# Nanobody variants against a Bacteroidales nucleotidyltransferase domain protein

The target was a polymerase beta nucleotidyltransferase domain-containing protein from Bacteroidales.

Target sequence: MVGNTSTRLGLTSRHQEIIDRIFSQYPHVEEAIVFGSRAKGNHKPGSDIDIAIKGSALTREDICSLAGAFEESLLPFFVDLLAYSSISNPELKAHIDRVGITIYKQ

Starting nanobody, numbered sequentially: EVQLVESGGGLVQPGGSLRLSCAASGFTLSSYRTSWVRQAPGKGLEWIGHISYFPYPYYNPSLKSLVTISRDNSKNTLYLQMNSLRAEDTATYYCARNDVYDPDPKYWGQGTTVTVSS

Backbone model:
């Protein structure tokens, strides 16, 4: 089992392996934090996974390339990405800070 | 208050193109997942696609070659560009917004009707 947090998020070990492989190809990604319905535990089957990404050198090109990599992957759901540093909505930031669950960290 | 107002619908000939707009008020589009959904006469709802925080759009695979979703943050407006329209694309087109925490859209516009006919 890759980790207890993957199971809580409705992710199999195979899903976690795909996620780890993709993020590991992007050295500017320092941490990935799941938020939204999966972090709250009220997601429906097939729900998107919302991920906030931290990294001091993270670029828009990194985010775009990551989104493409996830879309082309074997994951059976969409991965919605957000640069943590770009959050302007205080409700969203508070949600991530309060209930966010780290699924990848360098 | 949260409002979504679709516009740009109308009559278009087969093979034509059309761009729909969804003007949002009461919230900032870039902070929420927003979607385009359509309903053909006598049919159920069909998801077209959505766009979220980073403006990378996701599409229904069956429609991906025909549509483009984009967002203009300065106008707080969501767009749906449709090309190569066919009679089966005749429908009412809605934009919709999720809450931050919910997987399903909660707020809906009134819809705009597209009719593809010669």
């Amino acid at each position: 089992m890759v980790g207890n947090t993957s199971t809580r998020l409705g992710l199999t070990s195979r899903h976690q392996e795909i996620i780890d492989r993709i993020f590991s190809q992007y050295p500017h990604v320092e941490e990935a934090i799941v938020f939204g319905s999966r972090a709250k535990g009220n997601h429906k089957p097939g729900s998107d996974i919302d991920i906030a990404i931290k990294g001091s050198a993270l670029t828009r090109e990194d985010i775009c390339s990551l989104a493409g990599a996830f879309e082309e992957s074997l994951l059976p759901f969409f991965v919605d990405l957000l640069a943590y540093s770009s959050i302007s909505n205080p409700e969203l930031k508070a949600h991530i800070d309060r209930v966010g669950i780290t699924i990848y960290k360098q | 208050e949260v409002q979504l107002v679709e516009s740009g619908g109308g009559l278009v000939q087969p093979g034509g193109s059309l761009r729909l707009s969804c003007a949002a008020s009461g919230f900032t589009l870039s902070s929420y997942r927003t979607s385009w959904v359509r309903q053909a006469p006598g049919k159920g709802l069909e998801w077209i696609g959505h766009i979220s925080y980073f403006p990378y759009p996701y599409y229904n695979p069956s429609l991906k070659s025909l549509v483009t979703i984009s967002r203009d943050n300065s106008k707080n407006t969501l767009y749906l560009q449709m090309n190569s329209l066919r009679a089966e694309d005749t429908a009412t087109y809605y934009c919709a917004r999720n809450d931050v925490y919910d997987p399903d859209p909660k707020y809906w516009g009134q819809g705009t009707t597209v009719t593809v006919s010669s």

All structures and outcomes here were computed, and none was confirmed by experiment.

1. The first round combined Y32->L in CDR1 with H50->L and Y58->V in CDR2. Y32 had grazed target N89 and E91, while H50 and Y58 lay against target F78 and hydrogen-bonded to target D48 and the V79 backbone, respectively. The variant was predicted to bind far more weakly than the starting design, which remained the parent. It could not be placed reliably, perhaps because F78 had lost two aromatic partners at once.

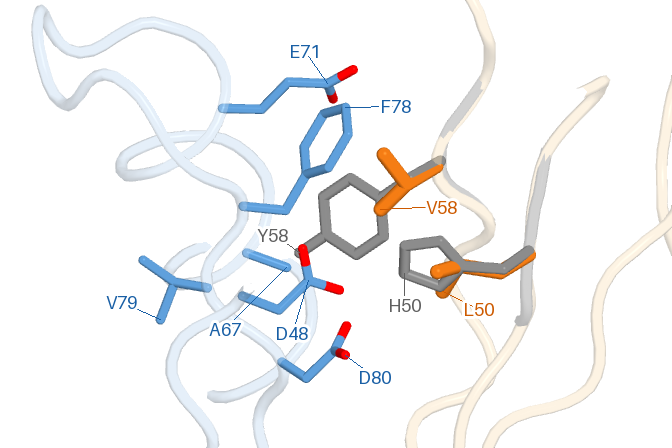
Y58->V and H50->L overlaid on the parent's pose, with old side chains gray, new ones orange, and target D48, A67, E71, F78, V79 and D80 blue. The close-ups each come from a single predicted structure, whose polar contacts are dashed; the description keeps to bonds found in a majority of the models.

2. H50->R replaced the histidine at target D48 and F78, and Y56->F altered a tyrosine that covered the target helix at A67, G68 and E71 and hydrogen-bonded to E71. The pair was predicted to diminish binding. R50 formed salt bridges with target D48 and D80, but F56 lost the hydrogen bond and the G68 contact. The new charge pairs may not have repaid the missing hydroxyl, or arginine itself may have fitted poorly.

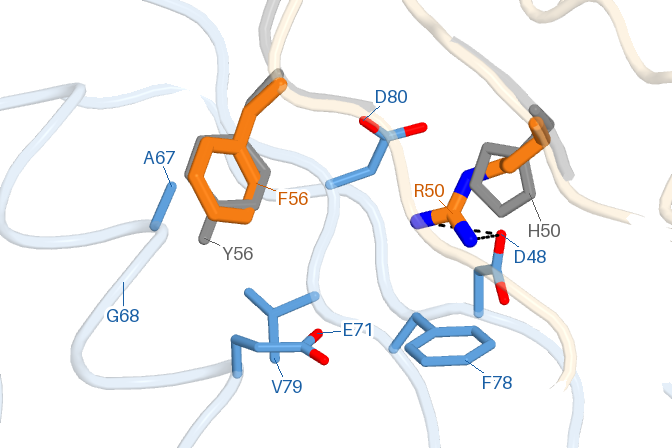
H50->R and Y56->F beside target D48, A67, G68, E71, F78, V79 and D80.

3. S31->T changed a serine resting on target N89, and V100->G a CDR3 valine set against target L92 and H95. These mutations were predicted to destabilize the complex, and no dependable binding mode emerged. Glycine probably left that helical surface uncovered and loosened the loop, although its effect was not isolated.

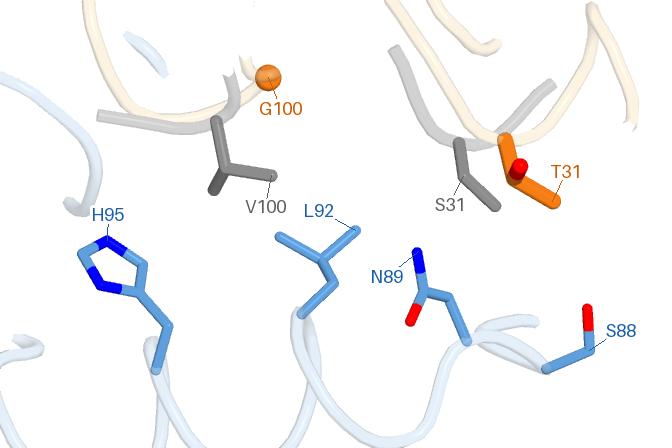
V100->G and S31->T near target S88, N89, L92 and H95.

4. H50->N came with Y101->T and P103->S. In the parent, H50 met target D48 and F78, Y101 lay along target K40 and H95, and P103 touched target K44. Weaker binding was predicted. N50 kept a hydrogen bond to D48, and T101 added bonds to target S37 and K40, but N50 no longer reached F78, nor S103 K44. The lost ring packing may have outweighed the polar gains.

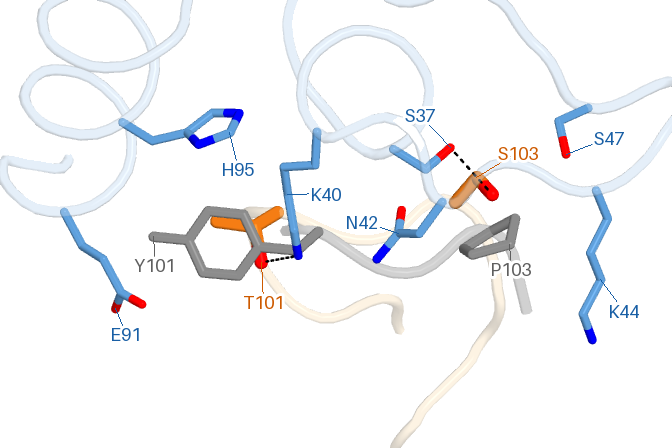
Y101->T and P103->S among target S37, K40, N42, K44, S47, E91 and H95.

5. This round paired F54->D with Y101->W. F54 had contacted target R60, I63 and C64 and shared a backbone hydrogen bond with target L81; Y101 had touched target K40 and H95. The variant was predicted to bind more weakly. W101 kept both contacts and added a backbone hydrogen bond to target N42, whereas D54 retained only I63. A carboxylate was probably ill suited to that largely nonpolar patch.

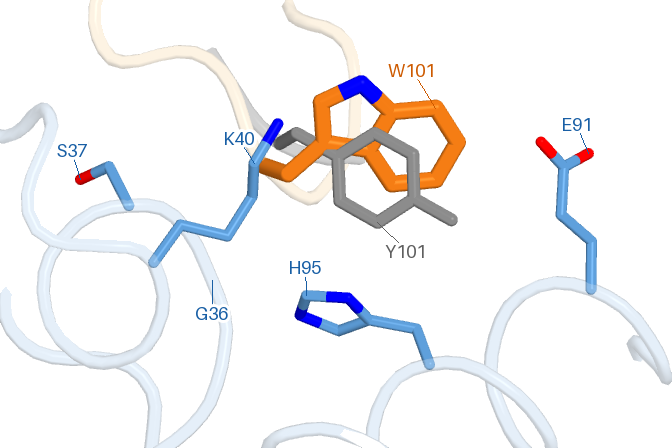
Y101->W with target G36, S37, K40, E91 and H95.

6. F54->I replaced the same ring at target R60, I63, C64 and L81, and D104->L replaced an aspartate salt-bridged to target K44. Together they were predicted to stabilize the complex, and the variant became the parent. I54 nestled against I63 and L81, while L104 only brushed K44. Binder S52 gained a hydrogen bond to target D80, as it had in several weaker variants, and binder Y53 lost touch with target L92. A compact branched side chain may have suited the I63 patch, but neither mutation was tested alone.

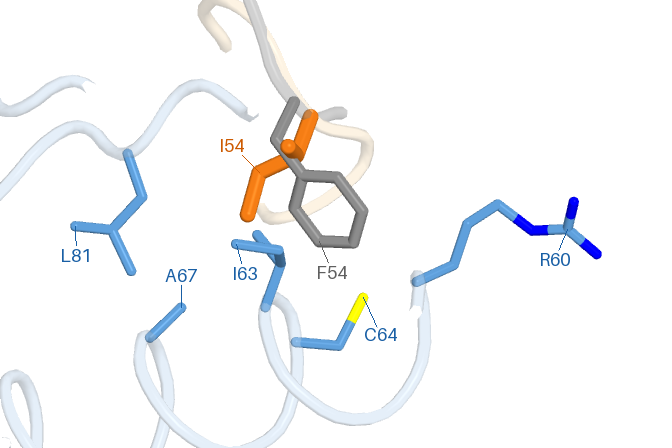
F54->I beside target R60, I63, C64, A67 and L81.

7. Y53->R and I54->Y changed neighbors in CDR2. Y53 had sat among target F35, D50, D80, L81 and L82, hydrogen-bonding to D50, and I54 against target I63 and L81. The mutations were predicted to diminish binding sharply, leaving no trustworthy pose. Despite the nearby acids, arginine may have been a poor substitute for a ring among nonpolar residues, and tyrosine may have crowded position 54.

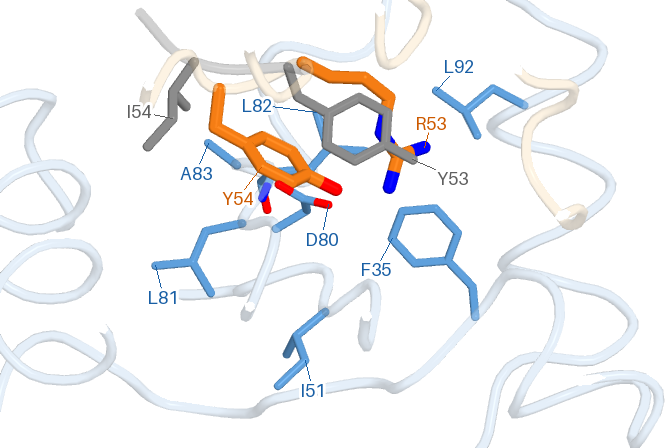
I54->Y and Y53->R overlaid on the parent's pose, with target F35, I51, D80, L81, L82, A83 and L92.

8. Y53->W altered the tyrosine between target F35, D50 and L82. It came with Y58->D, where the ring had touched target E71, F78 and V79 and the hydroxyl had bonded to the V79 backbone. The complex was predicted to be greatly destabilized, and its geometry was uncertain. An oversized ring at 53 or a new negative charge near E71 could each have contributed.

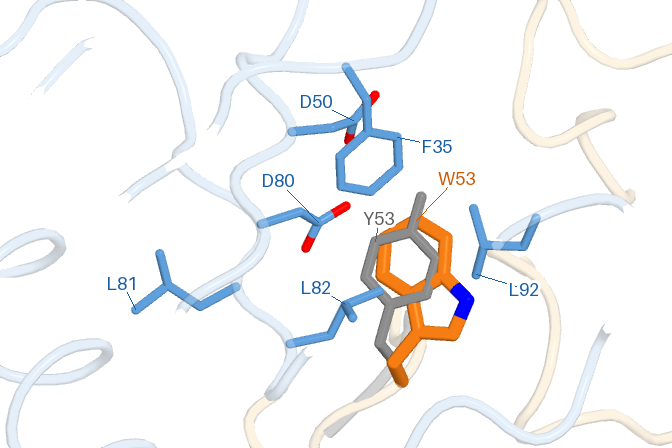
Y53->W among target F35, D50, D80, L81, L82 and L92.

9. Y56->N and Y101->Q exchanged two tyrosines for amides. Y56 had covered target A67, G68 and E71, and Y101 had touched target K40, with a backbone hydrogen bond to target N42. Much weaker binding was predicted. Q101 kept those contacts and added a hydrogen bond to K40, but N56 only skimmed the helix, and binder Y53 lost its hold on target D50. Uncovering the helix seemed the likelier cause.

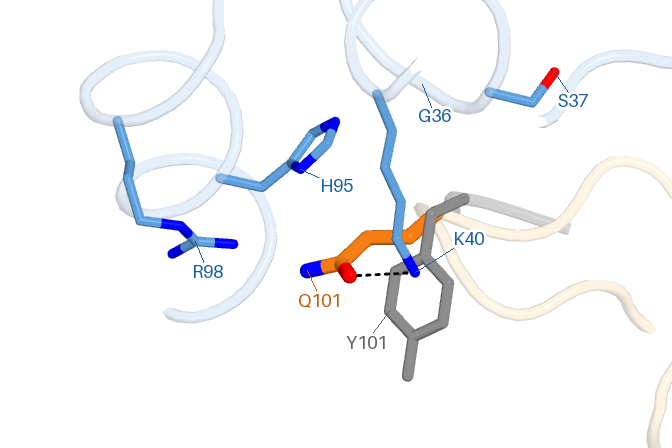
Y101->Q near target G36, S37, K40, H95 and R98.

10. S31->H and H50->Y enlarged two side chains. S31 had rested on target N89, while H50 in this parent lay against target F78 and hydrogen-bonded to target D80. The pair was predicted to destabilize the complex severely. H31 bonded to target S88 and Y50 to target D48, but binder S52 lost its packing against D80 and binder Y53 its contacts with target D50. The longer ring at 50 may have displaced its neighbors.

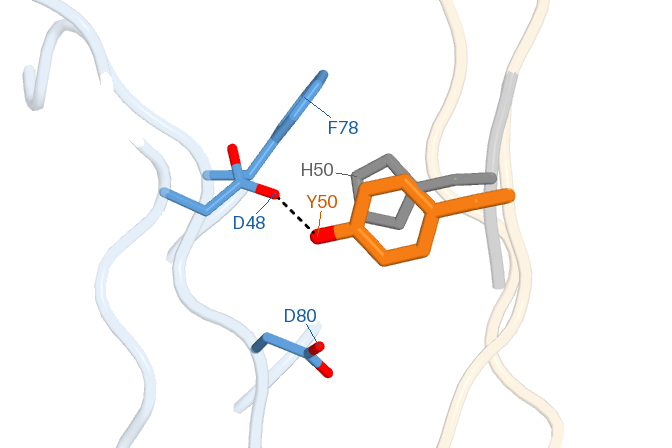
H50->Y beside target D48, F78 and D80.

11. H50->Y, at target F78 and D80, was next paired with V100->H, where valine had touched target F35, L92 and H95. This variant was predicted to bind far more weakly. H100 reached only L92, and binder S52 and Y53 lost the same contacts as in round 10. That repetition suggested that Y50 disturbed CDR2, with thinner packing at 100 as a possible added cost.

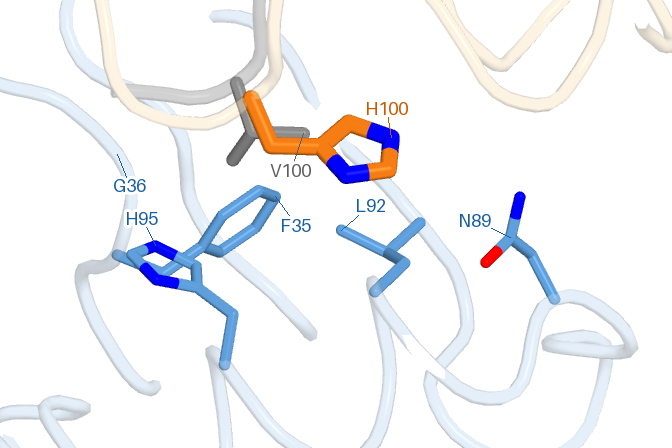
V100->H with target F35, G36, N89, L92 and H95.

12. Y32->H changed a residue in glancing contact with target N89, and H50->R again replaced the histidine at target F78 and D80. The mutations were predicted to diminish binding. H32 stayed peripheral, while R50 kept F78 and formed salt bridges with target D48 and D80. The contacts did not explain the decline, though it echoed the other R50 variant in round 2.

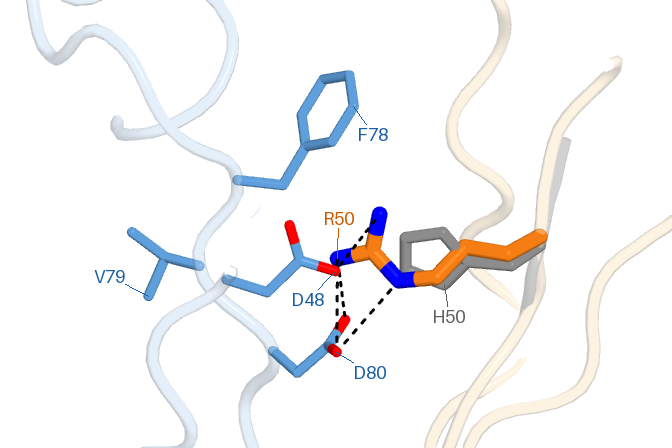
H50->R beside target D48, F78, V79 and D80.

13. V100->I and Y101->D changed adjacent CDR3 residues. V100 had met target F35, L92 and H95, and Y101 had lain against target K40, with a backbone hydrogen bond to target N42. The variant was predicted to bind more tightly and became the parent. I100 spanned target E91, L92 and H95, while D101 kept the tyrosine's contacts and added a salt bridge to K40. Fuller coverage of the helix and charge pairing could both have helped.

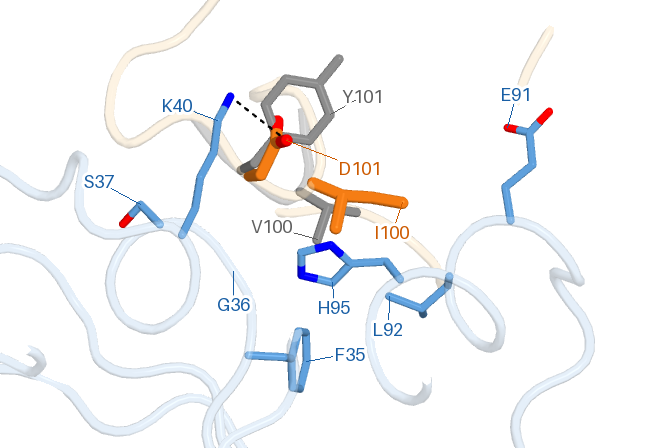
Y101->D and V100->I among target F35, G36, S37, K40, E91, L92 and H95.

14. This round combined S52->A, D102->S and L104->Q. S52 had touched and hydrogen-bonded to target D80, D102 had grazed target S37, and L104 had settled against target K44. The set was predicted to boost binding and was carried forward. A52 met D80 without the hydrogen bond, and S102 and Q104 made only faint contacts, so the contacts offered no clear reason. Removing a negative charge and an exposed leucine may have contributed.

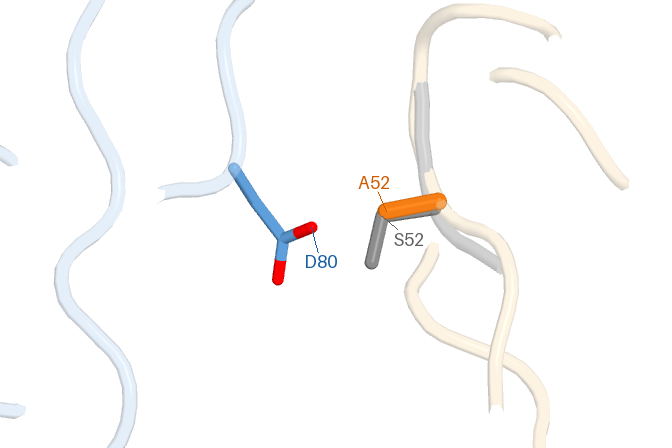
S52->A next to target D80.

15. S31->R and R33->T both lay in CDR1. S31 had touched target N89, and R33 had formed salt bridges with target D48, D50 and D80. Binding was predicted to be greatly diminished, and the nanobody found no reliable placement. Three clustered carboxylates had lost their positive partner, a plausible cause, although R31 could also have played a part.

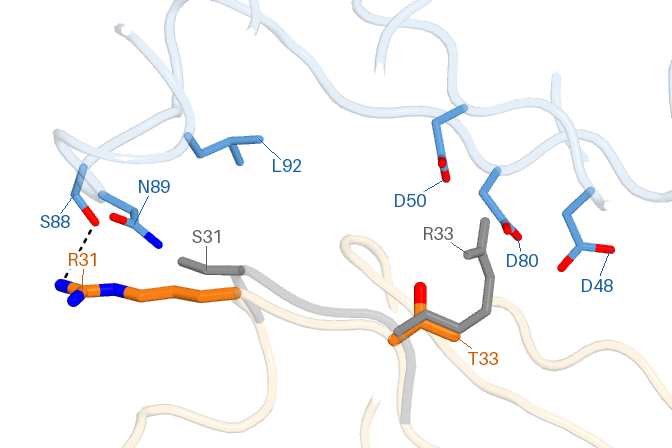
R33->T and S31->R with target D48, D50, D80, S88, N89 and L92.

16. Y53->L, Y58->W and D101->L were made together. Y53 had sat by target F35 and L82 and bonded to target D50, Y58 had lain on target F78 and bonded to the V79 backbone, and D101 had paired with target K40. The mutations were predicted to destabilize the complex strongly, and no credible pose resulted. Each removed a polar group with a specific partner, which nonpolar surface presumably could not replace.

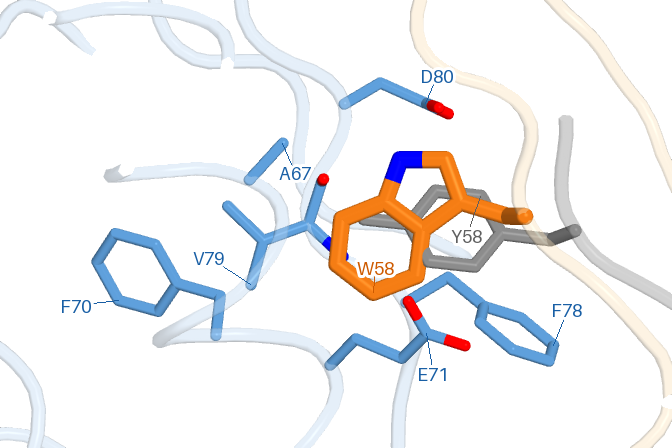
Y58->W near target A67, F70, E71, F78, V79 and D80.

17. S31->R, Y32->N and Q104->G changed the rim of the interface. S31 had rested on target N89, Y32 had brushed target N89 and E91, and Q104 had skimmed target K44. Far weaker binding was predicted, and the parent was retained. R31 kept N89 and bonded to target S88, but N32 and G104 made no lasting contact. Binder I54 and I100 also lost target L81 and E91, respectively, suggesting that the loops had shifted.

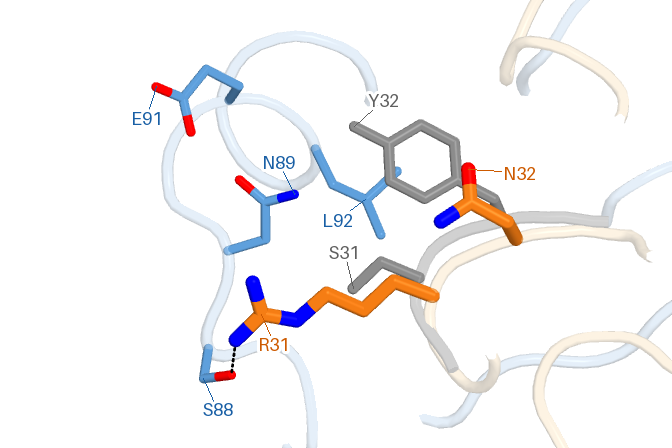
S31->R and Y32->N beside target S88, N89, E91 and L92.

The best design came from round 14 and was predicted to bind far more tightly than the start. It differed from it by S52->A, F54->I, V100->I, Y101->D, D102->S and D104->Q.

Final sequence: EVQLVESGGGLVQPGGSLRLSCAASGFTLSSYRTSWVRQAPGKGLEWIGHIAYIPYPYYNPSLKSLVTISRDNSKNTLYLQMNSLRAEDTATYYCARNDIDSPQPKYWGQGTTVTVSS

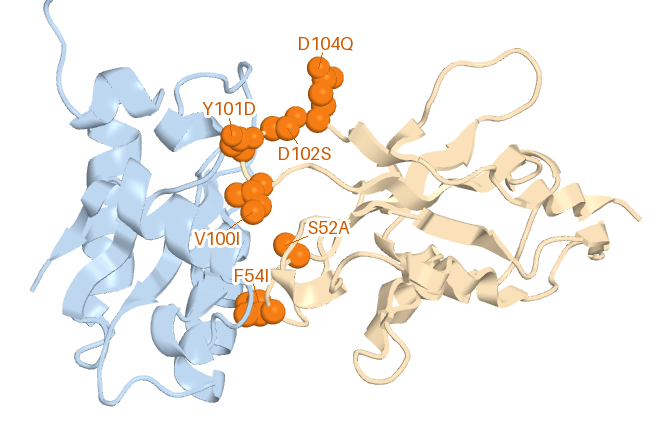
The final complex, with the target pale blue, the nanobody pale orange and side chains that differ from the start as orange spheres.

The predictions favored a binder that matched the target's charges at particular sites: R33 at the target's D48, D50 and D80 cluster, and D101 at target K40. Framework K64 and W47, never varied, met target E71 and F78, respectively.

In CDR2, the favored pattern was three tyrosines that each supplied both packing and a hydrogen bond: Y53 at target F35 and D50, Y56 on the target helix from A67 to E71, and Y58 at target F78 and V79. Histidine was preferred at 50, and a small residue sufficed at 52. Isoleucines at 54 and 100 suited the nonpolar patches around target I63 and L92, while the peripheral positions 102 and 104 accepted neutral polar residues.

The predictions disfavored variants that replaced R33, H50 or any of those three tyrosines, enlarged S31, changed Y32, put aspartate or tyrosine at 54, or put glycine or histidine at 100. Because mutations always came in groups, these preferences were inferences about individual positions. Added hydrogen bonds and salt bridges often failed to improve predicted binding when existing packing was lost alongside them.